# Side-chain changes in a minibinder for WRAP73

The starting design is a 90-residue minibinder that lays its second and third helices across strands and loops of the WD repeat-containing protein WRAP73 from Aculeata.

Target sequence: MSSEVENDLIRVNNQLCDFSRDGRFFATAYQTNLTIRDYKKFDTIHSFVFPDIIEYIEWSRNSEYILCANIKKAIVQVYSIRYPEWKYKLTEGSAGLESVTWSPDSKYFLTLSDFNIQICIWSLENQSVTHIQNVKSSFNKLYFTPDGNKLAVVVSIEGNDNIEIYKTDTWKLSKVSSLIQII

Starting design: MSYEEQLAEILERASAKLENLKRLMRENAGGGPEAIREVSSLIAEAIREFREAVERAEEAPKELKRKVKEEFSEKLGELAEEWRAFKASQ

The binder's I43, I47, L79, A80 and W83 gather around target F19, while its R51, V54, F72 and L76 meet target F42. All structures and binding outcomes here come from computation, with nothing measured. Each variant is made from the incumbent, the best design so far, and its changes carry forward only if it replaces that design.

## K69->W and L76->Q

On helix 3, K69 grazes target K40, and L76 rests on target Y39 and F42. Does this variant retain less affinity than the incumbent?

Yes, it is predicted to retain far less. No reliable pose emerges. A polar amide probably suits the aromatic patch poorly, though the bulky tryptophan may share the blame.

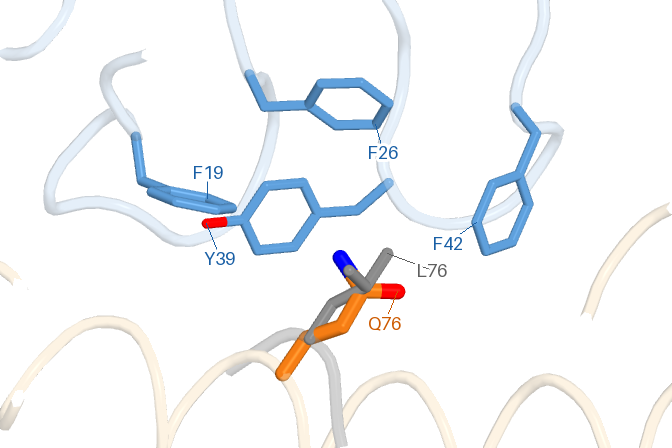
L76->Q overlaid on the incumbent's pose, with the old side chain gray, the new one orange, and target F19, F26, Y39 and F42 blue. Throughout, dashed lines are the polar contacts of just the one model drawn; the text follows the consensus of the predictions, so the two can differ.

## L76->Y and A80->Q

L76 lies against target Y39 and F42, and A80, a turn along, against target F19. How does binding fare with larger, more polar replacements?

Predicted binding is severely impaired. The binder cannot be placed with confidence, perhaps because one or both side chains crowd the aromatic surface.

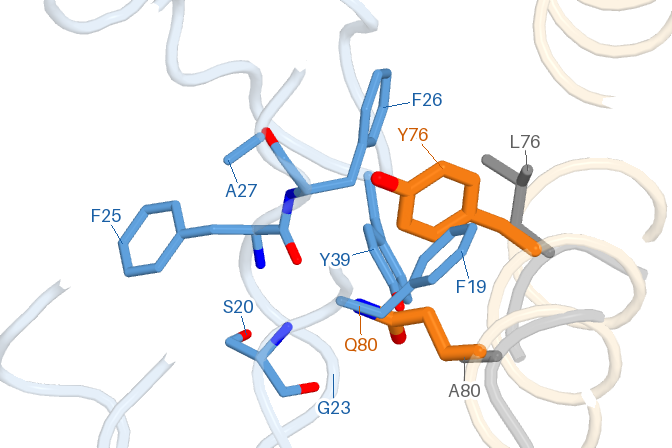
L76->Y and A80->Q overlaid on the incumbent's pose, near target F19, F26 and Y39.

## A44->D

A44, on helix 2, sits against target Q15. True or false: aspartate here would favor binding?

False; it is expected to disfavor binding strongly. The pose becomes uncertain. This close contact likely leaves a carboxylate too little room and too little water.

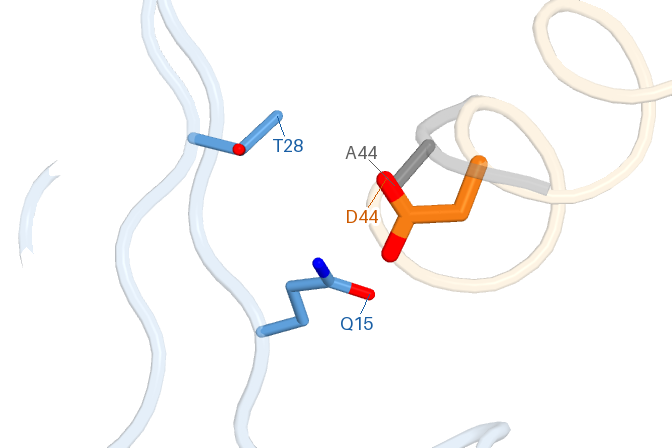
A44->D overlaid on the incumbent's pose, beside target Q15 and T28.

## S41->H and A80->I

S41, on helix 2, hydrogen-bonds to the backbone of target V12, and A80 touches target F19. Is this pair enhancing, neutral or detrimental?

It is highly detrimental to computed affinity. There is no dependable pose to inspect. Isoleucine keeps position 80 nonpolar, so added bulk at either site is a plausible cause.

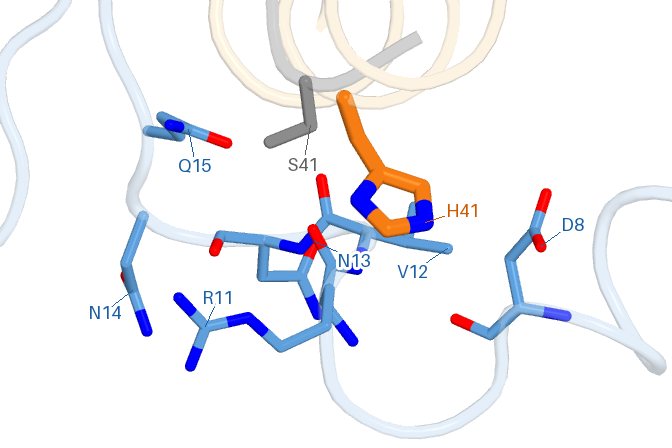
S41->H overlaid on the incumbent's pose, near target V12, N13, N14 and Q15.

## L79->A and K87->R

On helix 3, L79 contacts target F19 and K87 forms a salt bridge with target D18. Does the variant hold less affinity?

Yes, far less by prediction. It finds no convincing placement. Since arginine keeps the charge, lost leucine packing is the likelier explanation, but neither change is tested alone.

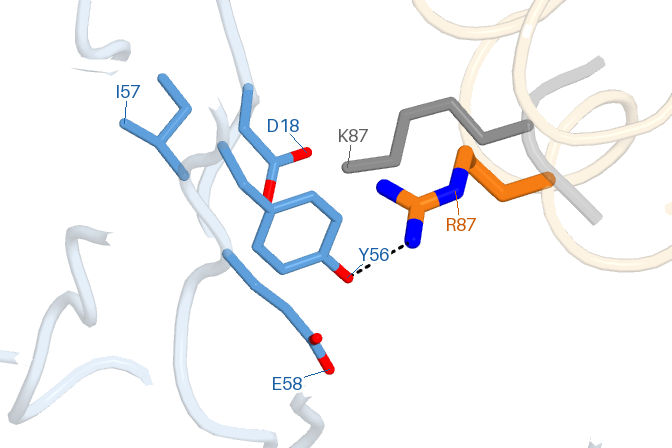
K87->R with target D18, Y56, I57 and E58.

## S41->W and R84->H

S41 bonds to the backbone of target V12, while R84, on helix 3, lies near the likewise positive target R21. What is the binding outcome?

Predicted binding improves, and this variant becomes the incumbent. W41 leans on target N13. H84 hydrogen-bonds to the backbone of target F19 and packs against target F19 and R21. Relief of charge repulsion probably helps, although either change could contribute.

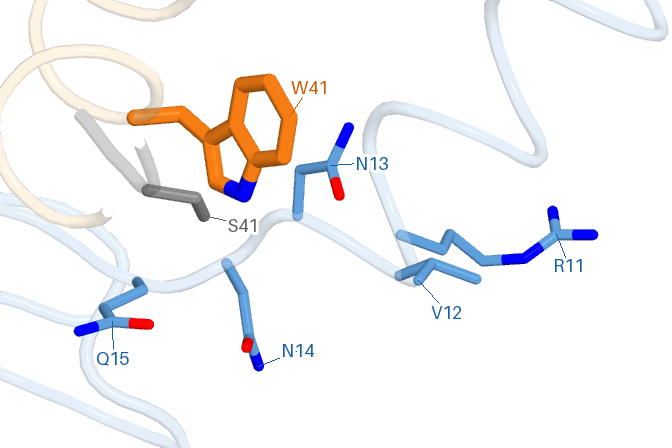
S41->W with target V12, N13, N14 and Q15.

## L76->D and K87->I

L76 now nestles among target F26, Y39 and F42, and K87 pairs with target D18. True or false: these replacements would favor binding?

False; modelled binding is far weaker. The binder adopts a different pose, in which neither new residue keeps a steady target contact. Losing both hydrophobic packing and a salt bridge could account for this.

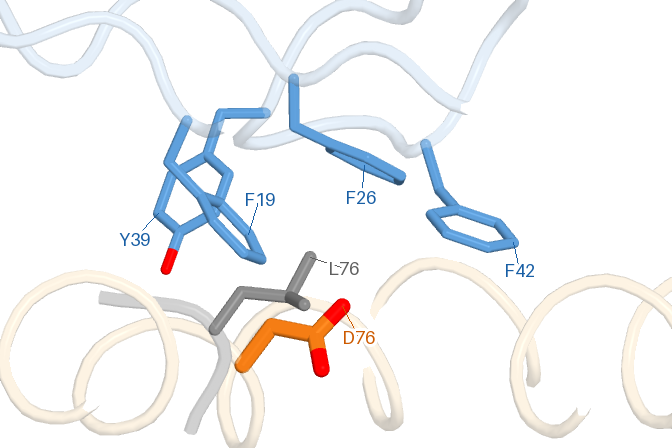
L76->D with target F19, F26, Y39 and F42.

## A80->D and H84->D

A80 touches target F19 and Y39, and H84 touches target F19 and R21. How should the effect of two aspartates be classified?

It is sharply detrimental to predicted affinity. No trustworthy pose results. Target R21 might attract an acid, but the cost of burying charge beside target F19 probably dominates.

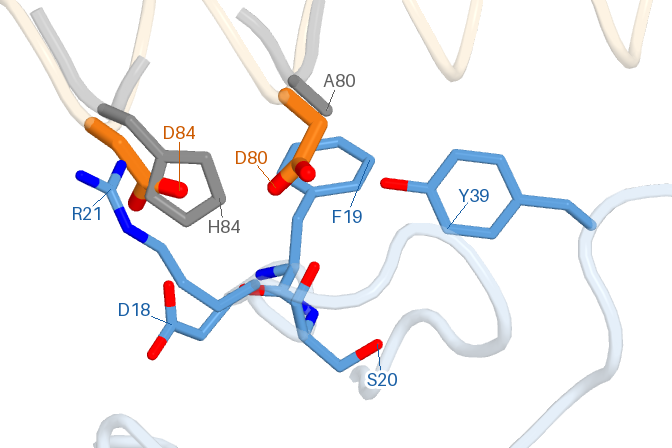
A80->D and H84->D overlaid on the incumbent's pose, near target D18, F19, R21 and Y39.

## G77->M and H84->Q

G77, on helix 3, just brushes target Y39, while H84 lies against target F19 and R21. Does this variant retain less affinity?

Yes, it is computed to retain less. M77 gains packing with target Y39. Q84 keeps the hydrogen bond to the backbone of target F19 but loses histidine's packing, suggesting that the ring matters, though methionine may carry its own cost.

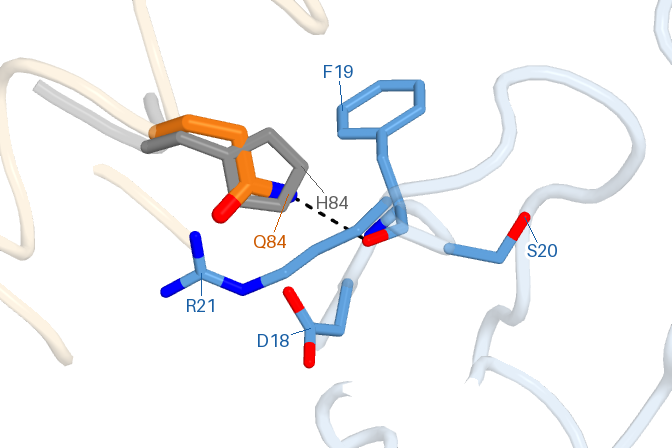
H84->Q with target D18, F19, S20 and R21.

## S40->V

S40, on helix 2, hydrogen-bonds to the backbone of target C17. What happens to binding with valine?

Predicted binding is impaired. V40 contacts target Q15, L16 and C17, but the hydrogen bond disappears. Binder A44 also loses target Q15, and binder L76 loses target F26. The serine hydroxyl apparently helps seat the helix in a way that nonpolar contact cannot.

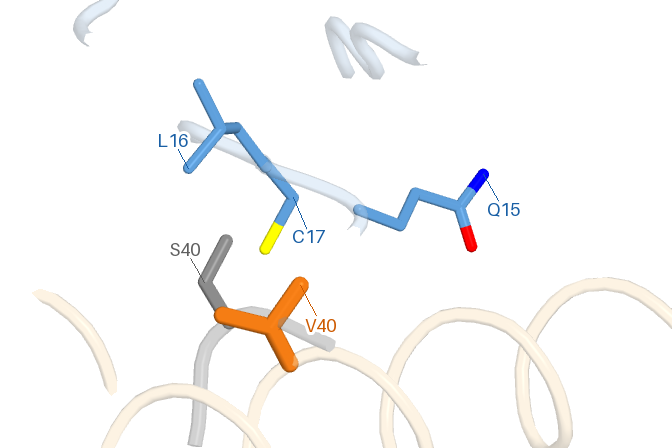
S40->V with target Q15, L16 and C17.

## S73->D and H84->R

S73, on helix 3, skims target Y39, K40 and F42, and H84 meets target F19 and R21. True or false: this pair would favor binding?

False; it is predicted to disfavor binding heavily. The placement is unreliable. Arginine may restore repulsion with target R21, and aspartate may sit poorly beside the aromatic rings.

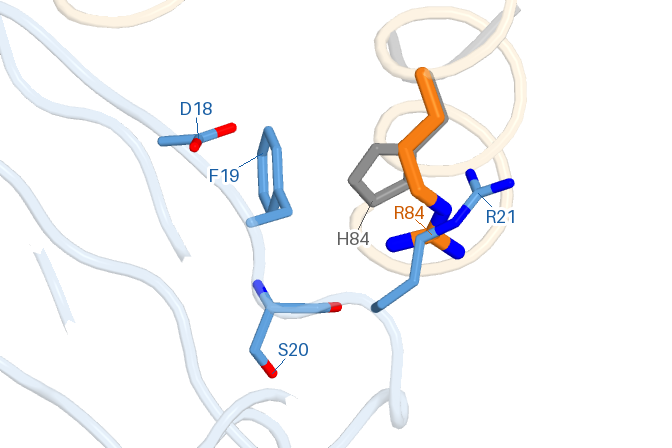
H84->R overlaid on the incumbent's pose, near target F19 and R21.

## W41->S and H84->F

W41 rests on target N13, while H84 contacts target F19 and R21 and bonds to the former's backbone. Are these changes enhancing, neutral or detrimental?

They enhance computed affinity, giving a new incumbent. S41 only grazes target N14 and Q15. F84 packs against target F19 and R21 without the hydrogen bond, so a neutral ring seems to matter more than that bond. With serine restored, R84->F is the sole difference from the start and accounts for the predicted gain over it.

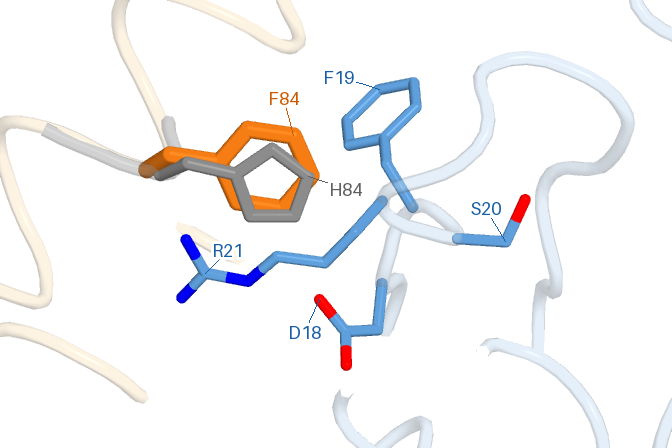
H84->F with target D18, F19, S20 and R21.

## E38->M and S40->Y

On helix 2, E38 makes no lasting target contact, while S40 touches target L16 and bonds to the backbone of target C17. Does the variant hold less affinity?

Yes, it is expected to hold much less. M38 stays unengaged, and Y40 lies on target L16 and C17 without the hydrogen bond. New contacts from binder F50 to target F42 and binder L76 to target F19 do not compensate. Tyrosine is the likelier culprit.

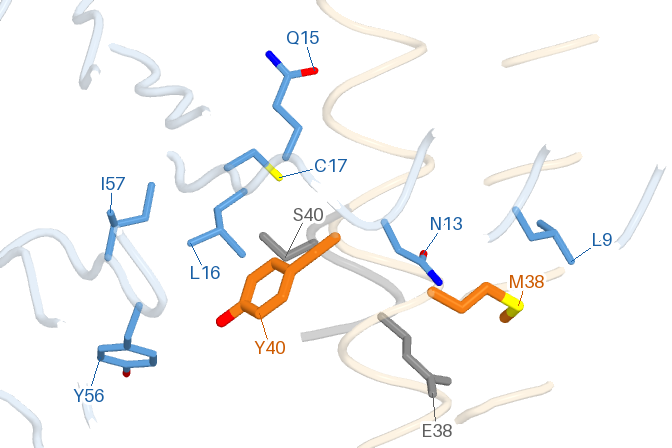
S40->Y and E38->M with target Q15, L16 and C17.

## S40->Y and S41->V

S40 bonds to the backbone of target C17, and S41 lightly touches target N14 and Q15. How does binding respond to this pairing?

Modelled binding is greatly impaired. Y40 again trades the hydrogen bond for packing, V41 has no stable partner, and binder I47 loses target T28. Two large losses sharing tyrosine suggest that position 40 needs a small hydrogen-bonding side chain.

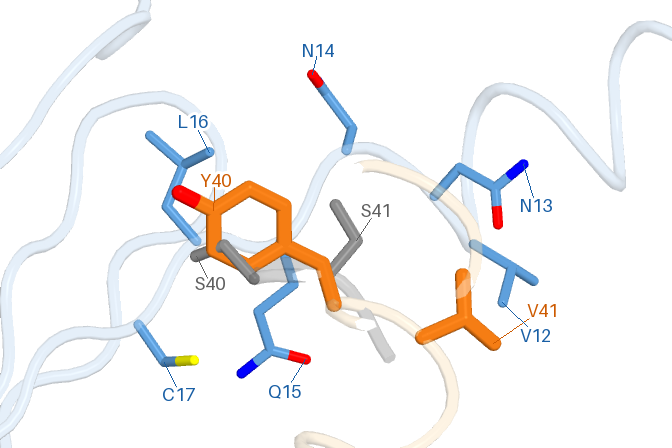
S40->Y and S41->V with target N14, Q15, L16 and C17.

## A80->F

A80 sits against target F19. True or false: an aromatic ring here would favor binding?

False; predicted binding falls steeply. F80 reaches target F19, G23 and Y39, and binder L76 gains target F19, but binder I47 and V54 lose target T28 and F42 respectively. The ring may wedge the surfaces apart, consistent with the poor showing of every variant that enlarges position 80.

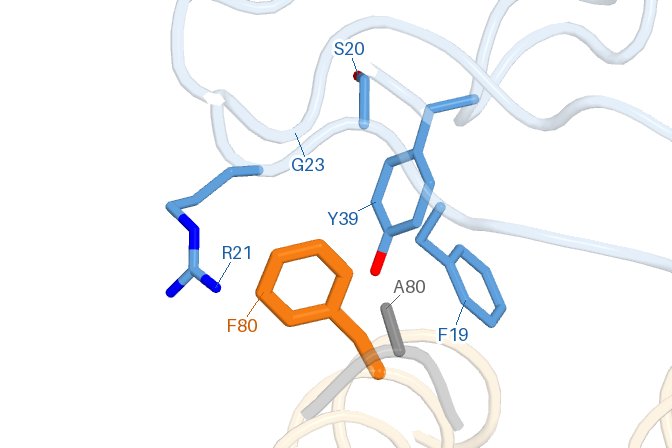
A80->F with target F19, G23 and Y39.

## R51->E

R51, on helix 2, lies against target R37, which is also positive. Is glutamate enhancing, neutral or detrimental?

It enhances predicted affinity and is kept. E51 forms a salt bridge with target R37 and contacts target F42. Binder S40 adds a backbone-to-backbone hydrogen bond with target C17, and binder L76 gains target F19. Turning repulsion into attraction apparently outweighs the packing lost by binder I47 and V54.

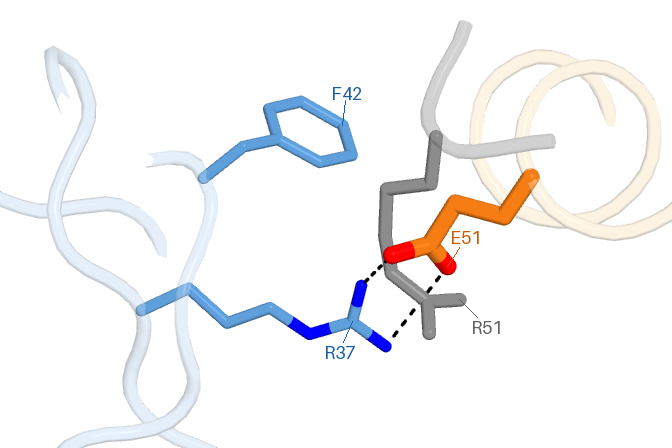
R51->E with target R37 and F42.

## What WRAP73 wants from a binder

The best design carries R51->E and R84->F and is predicted to bind far better than the start, with a confidently modelled interface.

Final design: MSYEEQLAEILERASAKLENLKRLMRENAGGGPEAIREVSSLIAEAIREFEEAVERAEEAPKELKRKVKEEFSEKLGELAEEWFAFKASQ

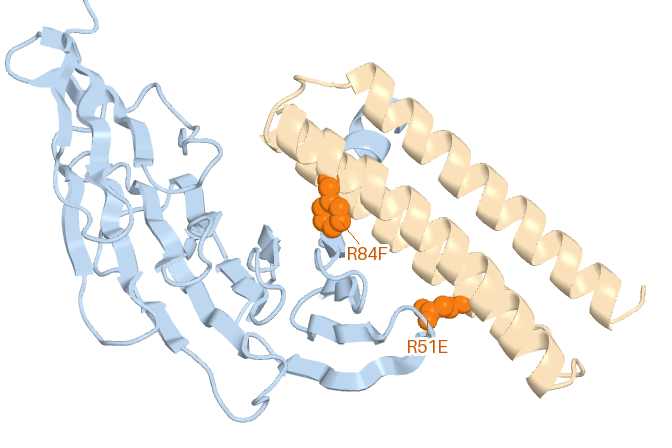
The final complex, with the target pale blue, the binder pale orange, and the changed side chains E51 and F84 as orange spheres.

The predictions favor a hydrophobic face over the target's phenylalanines. Binder I43, L76, A80, W83 and F84 cover target F19, binder I47 and L76 meet target F26, and binder I47, F50 and F72 meet target F42. Around this face they favor serine at binder position 40 for the backbone of target C17, an acid at 51 opposite target R37, and a neutral ring at 84 beside target R21. Binder L79 and the salt bridge from binder K87 to target D18 look worth keeping, though both are changed only in pairs.

The predictions also favor alanine at binder positions 44 and 80. They argue against charge at 44, bulk at 40 or 80, polar replacements for L76, and positive side chains facing the target's arginines.